Side-chain recognition at a mixed polar and aromatic protein surface

A surface that mixes aromatic rings with carboxylates poses a chemical problem for a binder. Covering the rings releases water and is generally favourable, but covering the polar groups beside them is costly unless their hydrogen bonds are replaced. The surface considered here belongs to an Activator of Hsp90 ATPase homologue 1/2-like C-terminal domain-containing protein from Actinomycetes, and its partner is a 74-residue minibinder.

Target sequence: MKIDDQLNAVTRRVASSTASHSVILEQTFTTTLGELWAACTDPALLVRWFEPVEGELRQGGRYRLSDSSTEGTITQCEPPTSLRITWEYEGDISEVVVKMRDSGGQVTLVLEHLMADSEHWRVFGPGAAGAGWDESFFALALFLAGDPQSTPEEMAQVNATPEGKQFLLDTTAAWATAHIASGADPRAAEEASQRTRTAYGAQT

Starting binder sequence: EKFFSFMVYYDASKLMFDIEKFLKNNPGSKEKLLKRLKKFKKNGLYESFKESFRKLLEKYKDNPEVKAFLEILE

Predicted starting complex, target first:
Amino acid sequence: MKIDDQLNAVTRRVASSTASHSVILEQTFTTTLGELWAACTDPALLVRWFEPVEGELRQGGRYRLSDSSTEGTITQCEPPTSLRITWEYEGDISEVVVKMRDSGGQVTLVLEHLMADSEHWRVFGPGAAGAGWDESFFALALFLAGDPQSTPEEMAQVNATPEGKQFLLDTTAAWATAHIASGADPRAAEEASQRTRTAYGAQT
Amino acid sequence: EKFFSFMVYYDASKLMFDIEKFLKNNPGSKEKLLKRLKKFKKNGLYESFKESFRKLLEKYKDNPEVKAFLEILE
Repeated sequence: MKIDDQLNAVTRRVASSTASHSVILEQTFTTTLGELWAACTDPALLVRWFEPVEGELRQGGRYRLSDSSTEGTITQCEPPTSLRITWEYEGDISEVVVKMRDSGGQVTLVLEHLMADSEHWRVFGPGAAGAGWDESFFALALFLAGDPQSTPEEMAQVNATPEGKQFLLDTTAAWATAHIASGADPRAAEEASQRTRTAYGAQT
Repeated sequence: EKFFSFMVYYDASKLMFDIEKFLKNNPGSKEKLLKRLKKFKKNGLYESFKESFRKLLEKYKDNPEVKAFLEILE
């Protein structure tokens, strides 16, 4: 999987209300519904491309991502198509919704990260959360393709290359485009994108 | 001893935001922010963000509270 192919494999959307904002990623994978569901929900698979997961991994249970210390409650789980979790990190609470469907002999994954309105959102925009999800989708694509570069440690090495830094620039630009398309003021959206690129060590 | 997490991107922006608010004389726990920065430094991707944190802190070099944060960056 080429990194430029990954950039174009994702459809990015932003949804906003007065109280909340979502970053939404959609990608179609050549896999089966059961395999994609397992890759995103089975701790034995998640550890290979995402993070180690601990906890009571059922509806109503608590989970913890051991490396980041992100934790939450699994509020809905409908195997093999739908998962809703809270996303709790450093006192902030948000939600992640994952949906999967058969799509013409392939499987489409939709991930929505729903966050409360905040000054942080206005300063950094959707790219702040979106960039990390783009990295996660790339790792997932590599994992499903059997590529050994799918592990978080190998992805960190890729991210340090000029190509990896360009991917970060391109994804933050793509999130700015999605932000404007959602109705945000273009100047404000571009300024937020610039602050995110600068914060993340990307060139401008 | 190091770990690798894609949360590093969101965490970086949140931490920079909270540190800057503190240095602008907004209320906040300096001890808590220092602990967060120390933990952030353990992420395997920290080196990509080190200069961004340094540039942020240097904007506030006249604030006496900034020294403690700079010392963590080394």

The binder lays its first helix across the site, with support from the loop before it and from residues further along the chain. All structures and effects described here come from computational prediction, and none is measured. Each step makes substitutions in the binder and is compared with the parent sequence, meaning the best design up to that point.

The first step combines Tyr9→Ala and Lys14→Leu in the first helix, and comes out behind in the prediction. Binder Tyr9 lies against target Gly132, Glu135, Leu168 and Tyr200, with hydrogen bonds to Asn159 and, through backbone, to Tyr200. Alanine keeps only the packing against Tyr200. Leu14 touches target Tyr89, Asp92 and His120, but cannot form the lysine's salt bridge to Asp92. Either loss could contribute, and the parent sequence stands.

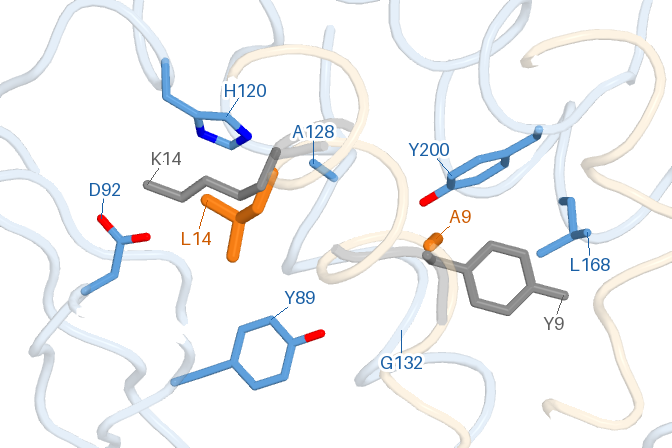
Tyr9→Ala and Lys14→Leu near target Asp92, His120, Leu168 and Tyr200, with old side chains in gray, new ones in orange and target residues in blue. In every panel, a dashed line is a polar contact in that particular model; the description keeps to bonds found in a majority of the models.

Phe6→Tyr, Met7→Ile and Lys21→Tyr, all in the same helix, are together predicted to be neutral and are not retained. Tyr6 meets the same target residues as the phenylalanine, namely Phe50, Glu135, Ser136, Ala139 and Met155, so there appears to be room for a hydroxyl. The shorter, branched Ile7 keeps target Ser68 and Tyr89 but loses Trp87. Binder Lys21 only grazes target Glu119, and its replacement finds no lasting partner.

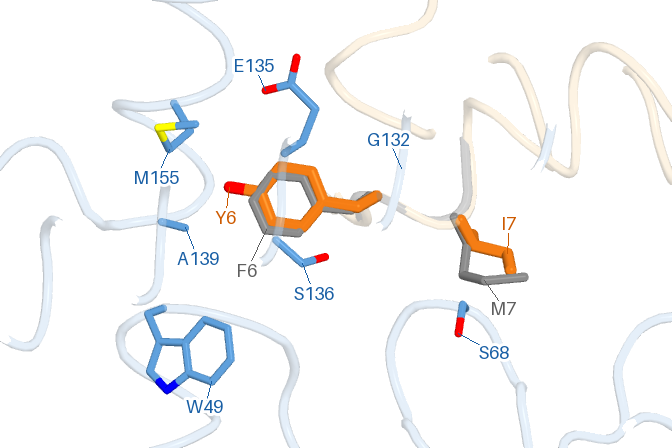
Phe6→Tyr and Met7→Ile with target Ser68, Glu135, Ser136, Ala139 and Met155.

With Phe3→Tyr in the leading loop and Phe17→Arg in the first helix, predicted affinity holds level and the parent sequence is unchanged. Either ring at position 3 rests on target Asp67. Binder Phe17 covers target Glu119, His120, Val123 and Phe124, whereas arginine forms a salt bridge to Glu119 and still lies along Val123 and Phe124. A long chain with a charged tip plausibly suits this boundary between acidic and nonpolar surface about as well as a ring.

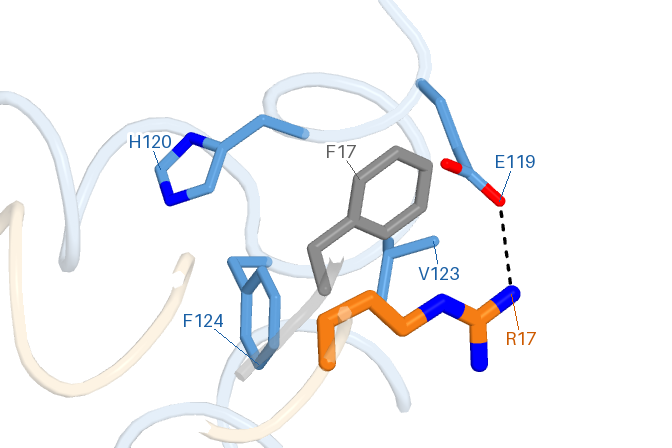
Phe17→Arg beside target Glu119, His120, Val123 and Phe124.

Tyr9→Met, paired with Phe49→Trp in the third helix, is predicted to be severely damaging. In the parent sequence both binder rings bear on target Tyr200. The variant has no reliable modelled placement, so its contacts cannot be read. Methionine lacks the ring and hydroxyl of tyrosine, and tryptophan needs more room than phenylalanine, but either explanation is conjecture. The pair is discarded.

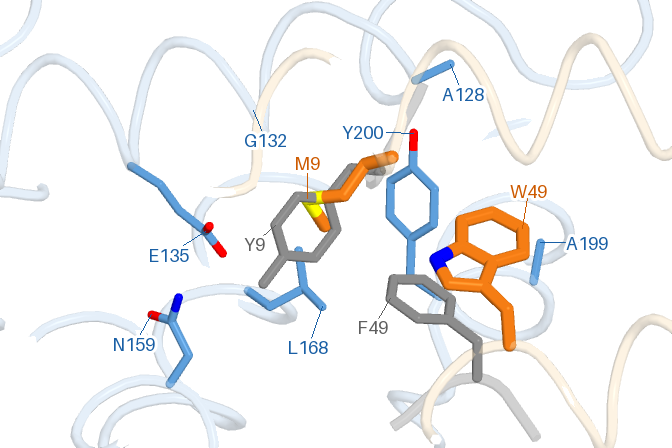
The site of Tyr9→Met and Phe49→Trp, with target Glu135, Asn159, Leu168 and Tyr200.

Phe3→Ile and Phe4→Tyr, neighbours in the leading loop, come out ahead in the prediction. Ile3 still rests on target Asp67, and Tyr4 keeps the contacts with target Pro152, Glu153 and Ala156. The one addition is that binder Phe6 now touches target Gly132. So small a difference does not explain the gain or show which substitution supplies it. Both enter the parent sequence.

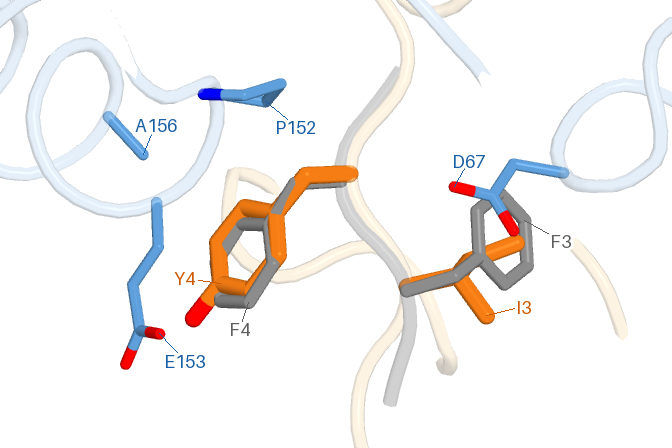
Phe3→Ile and Phe4→Tyr with target Asp67, Pro152, Glu153 and Ala156.

Reverting Tyr4→Phe while introducing Asp11→Tyr in the first helix is predicted to be tolerated, without a gain. The loop ring keeps its partners with or without the hydroxyl. Binder Asp11 hydrogen-bonds to target Tyr89; Tyr11 instead lies against Ser68 and Tyr89 and reaches Thr70 and Trp87 for hydrogen bonds. Meanwhile binder Ser13 loses its bond to target Tyr200, so gains and losses may cancel. Neither substitution is kept.

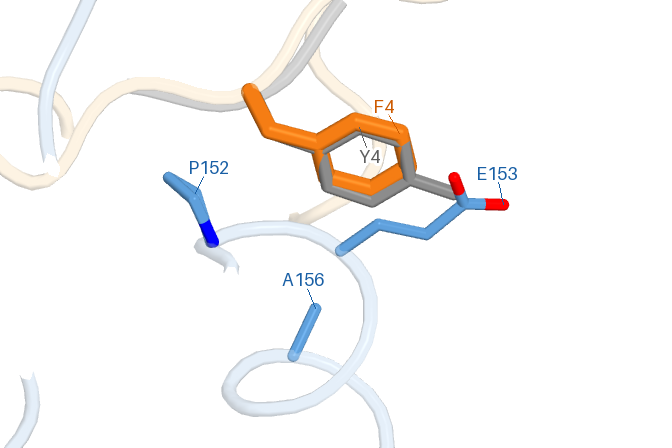
Tyr4→Phe against target Pro152, Glu153 and Ala156.

On making Tyr10→His and Ser13→Ala in the first helix and Ser48→Arg in the third, predicted affinity falls sharply. Binder Tyr10 packs against target His120, Ala128 and Ala129 and has a backbone hydrogen bond with Tyr200, while the smaller histidine touches only Ala129 and Trp133. Ala13 keeps its packing on target Phe124 and Tyr200 but gives up the serine's hydrogen bonds to His120 and Tyr200. Arg48 adds contacts with target Asn159, Leu168 and Tyr200, including a bond to the Asn159 backbone. The losses around His120 are a plausible cause, although the bulky arginine could also be responsible. The parent sequence remains.

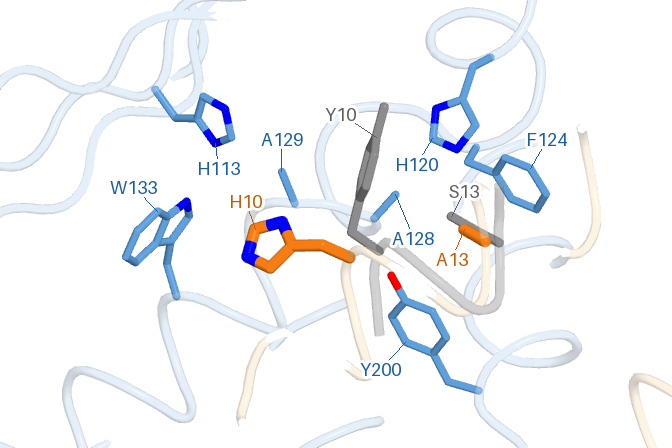
Tyr10→His and Ser13→Ala among target His120, Phe124, Ala129, Trp133 and Tyr200.

Phe6→His, Asp11→Glu and Phe49→Val leave the modelled interaction about as strong as before. His6 gives up target Gly132, Ala139 and Met155, but hydrogen-bonds to Ser136 and the backbone of target Trp49, which may repay the lost packing. Glu11 touches target Tyr89 without the earlier hydrogen bond. Binder Val49 still reaches target Tyr200, suggesting that this contact does not require a ring. None of these is carried forward.

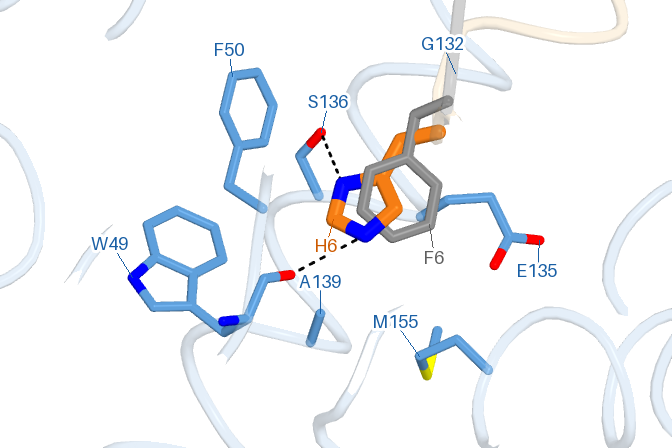
Phe6→His with target Trp49, Phe50, Glu135, Ser136 and Met155.

The combination of Tyr9→Trp, Phe17→Gly and Lys55→Trp is predicted to be strongly deleterious and is set aside. No dependable complex emerges, so only the parent's contacts offer clues. Tryptophan at position 9 may fit poorly where tyrosine bonds to target Asn159. Glycine at 17 removes the side chain covering target Glu119, His120 and Phe124, and tends to destabilize a helix. Binder Lys55, in the third helix, has no persistent target contact to lose.

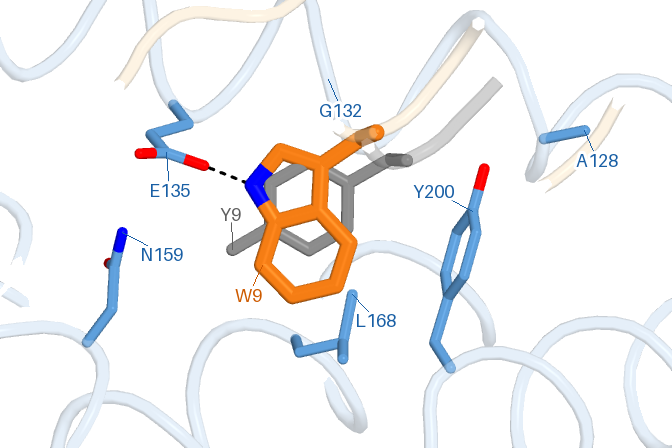
The site of Tyr9→Trp, with target Glu135, Asn159, Leu168 and Tyr200.

Leu45→Ile, in the loop before the third helix, comes with Ser48→Pro, and the modelled interaction gets weaker. Isoleucine touches target Ala156 just as leucine does, and proline, like serine, only brushes target Tyr200 and Gly201. The contacts offer little explanation. Branching close to the backbone at 45, or the proline ring at 48, might disturb the binder's local shape. Both are dropped.

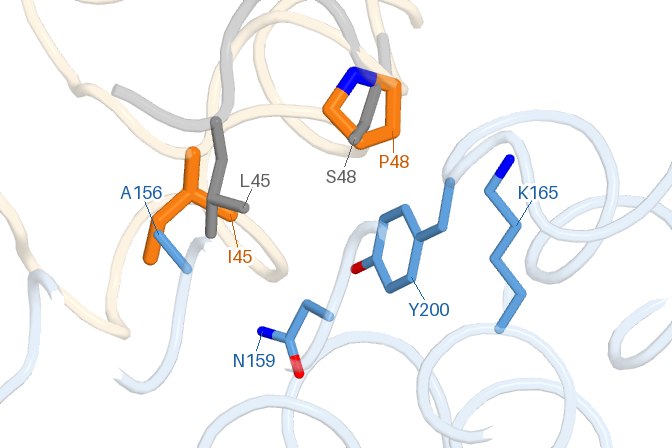
Leu45→Ile and Ser48→Pro near target Ala156, Asn159, Lys165 and Tyr200.

Phe17→Leu with Lys55→Arg is predicted to be neutral, so the parent sequence stays. Leu17 retains target Glu119 and His120 but falls short of Phe124, and Arg55 merely skims target Thr198 and Thr204. Elsewhere, binder Lys21 gains a salt bridge to target Glu119, and binder Tyr10 shifts from target Ala128 and Ala129 toward Tyr89 and Asp92. As with arginine earlier, position 17 seems able to do without its ring.

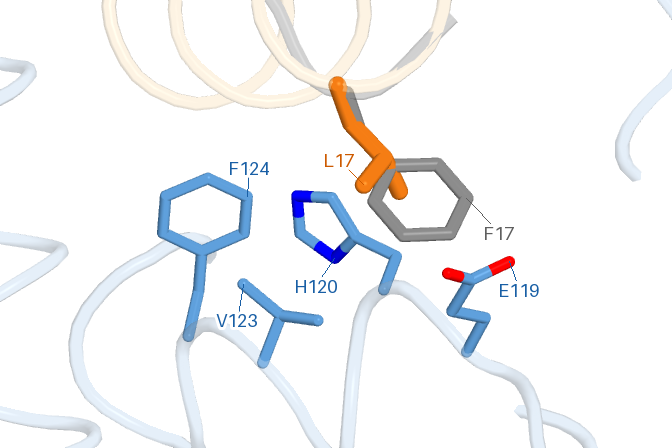
Phe17→Leu beside target Glu119, His120, Val123 and Phe124.

Tyr4→Ala and Ser48→Lys come out far behind in the prediction and are rejected. Alanine has no stable hold on the target, leaving behind the ring's contacts with Pro152, Glu153 and Ala156. Lys48 makes only glancing contacts around target Asn159 and Leu168, and binder Tyr9 loses its hydrogen bond to Asn159. Aromatic rings pack well on proline, so losing that pairing is a reasonable explanation, though the lysine may share the responsibility.

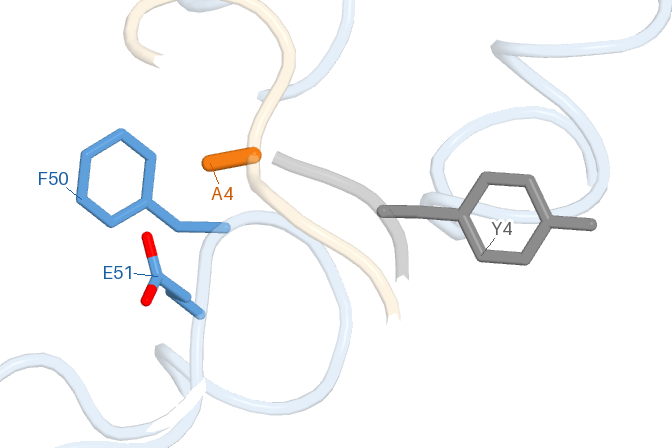
Tyr4→Ala, with the old binder laid onto the new pose and target Phe50 and Glu51 drawn.

When Tyr4→Phe, Leu45→Phe and Ser52→Leu are made together, predicted affinity falls steeply. Phe4 keeps the usual contacts and has already appeared in a neutral step. Phe45 touches target Asn159 as well as Ala156. In the third helix, binder Ser52 hydrogen-bonds to the backbone of target Thr198 and Ala199; leucine spreads over Thr198 to Gly201 but cannot make those bonds. Covering backbone polar groups with hydrocarbon could account for the decline, though this substitution is not tested alone. The parent sequence is retained.

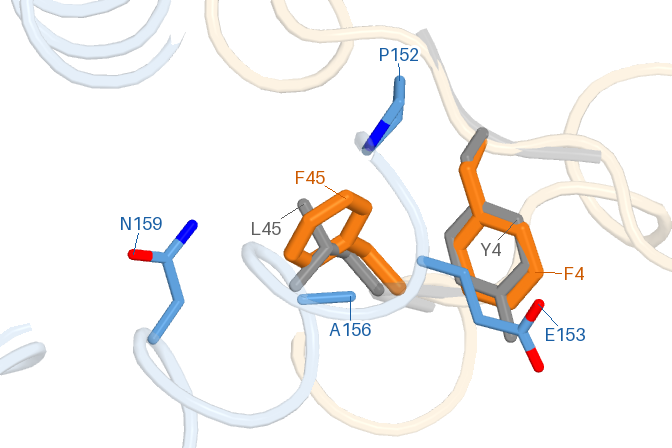
Tyr4→Phe and Leu45→Phe with target Pro152, Glu153, Ala156 and Asn159.

Tyr9→Phe together with Leu45→Val is predicted to be deleterious. Phe9 preserves the packing on target Glu135, Leu168 and Tyr200 and the backbone hydrogen bond, but has no hydroxyl to offer Asn159. Val45 still touches target Ala156. Binder Ser13 and Ser52 also lose bonds to target Tyr200 and Ala199, respectively. The result is consistent with a useful hydroxyl at 9, but valine shares the branching of the earlier isoleucine and may contribute. Neither is adopted.

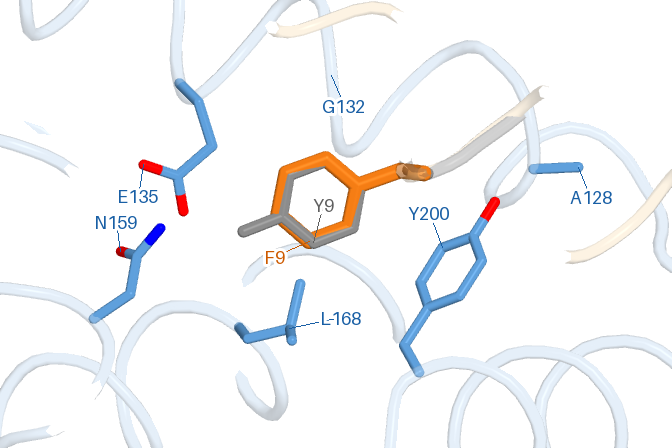
Tyr9→Phe among target Gly132, Glu135, Asn159, Leu168 and Tyr200.

With Asp11→Asn, Lys14→Phe and Leu45→Tyr, the modelled interaction gets stronger. Asn11 trades the hydrogen bond to target Tyr89 for one to the Ser68 backbone, something an amide can donate and a carboxylate cannot. Phe14 covers target Asp92 and His120, where the lysine in this parent touches only His120. Tyr45 keeps target Ala156 and adds a hydrogen bond to the Pro152 backbone, which neither leucine nor phenylalanine makes. Binder Met7 also gains target Phe50 and Trp133 while leaving Tyr89. The credit cannot be divided, and all three join the parent sequence.

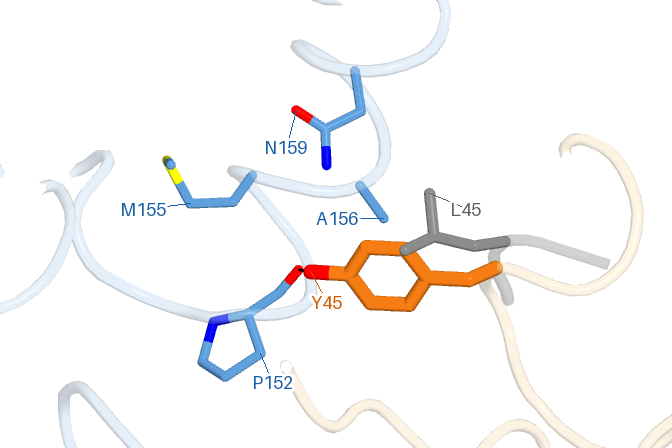
Leu45→Tyr beside target Pro152, Met155, Ala156 and Asn159.

Ser5→Ala in the leading loop and Asn11→Arg come out behind in the prediction. Alanine touches target Glu51 but loses the serine's hydrogen bond to it, along with contacts to Asp67 and Ser68. Arg11 forms a salt bridge to Glu51 and hydrogen bonds to target Ser68 and Thr70, while binder Met7 loses target Phe50 and Ser68. The new polar contacts may not repay the lost bond and packing. The parent sequence is kept.

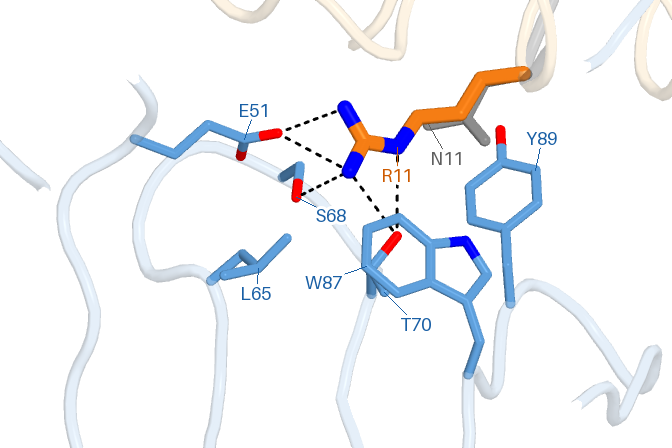
Asn11→Arg with target Glu51, Ser68, Thr70 and Tyr89.

Ile3→Phe with Phe49→Leu leaves predicted affinity essentially unchanged. Position 3 moves from target Asp67 to Pro152, Glu153 and Ala156, and binder Tyr45 loses its bond to the Pro152 backbone, perhaps an even exchange. Leu49 packs on target Tyr200, as phenylalanine and valine do. Neither substitution is carried forward.

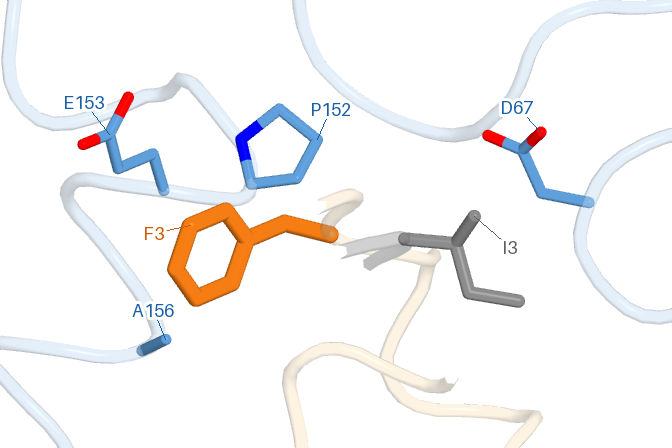
Ile3→Phe with target Asp67, Pro152, Glu153 and Ala156.

The best design overall carries Phe3→Ile, Phe4→Tyr, Asp11→Asn, Lys14→Phe and Leu45→Tyr. It comes out far ahead of the start in the prediction, with a confidently modelled interface.

Final binder sequence: EKIYSFMVYYNASFLMFDIEKFLKNNPGSKEKLLKRLKKFKKNGYYESFKESFRKLLEKYKDNPEVKAFLEILE

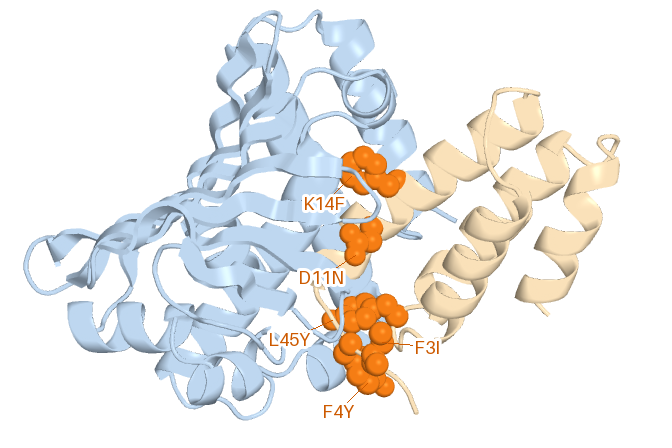
The whole final complex, with the target in pale blue, the binder in pale orange and the side chains that differ from the start as orange spheres.

For this target, the predictions favor rings on the binder that pack while supplying a well-placed polar group, although every inference rests on combined substitutions. The most consistent case is Tyr9, between target Asn159, Leu168 and Tyr200, since every variant replacing it fares worse. The predictions also favor an aromatic ring at 4 against target Pro152, a ring at 6 near Phe50 and Ser136, and Tyr10 beside His120 and Ala129. Small hydroxyl side chains appear to suit positions 5, 13 and 52, facing target Glu51, His120 and the Thr198–Ala199 backbone. Asn11, Phe14 and Tyr45 are favored as a set, pairing backbone hydrogen bonds with cover over target Asp92 and His120.

There is more latitude at binder position 3, at 17, which accepts leucine or arginine, and at 49, which accepts valine or leucine. The predictions argue against stripping the side chains at 4 or 17, removing the serine hydroxyls, placing valine or isoleucine at 45, and replacing Ser48 with proline or a long basic residue. Additional contacts and salt bridges do not in themselves raise predicted affinity, so the favored course is to add them while preserving the packing and hydrogen bonds already in place.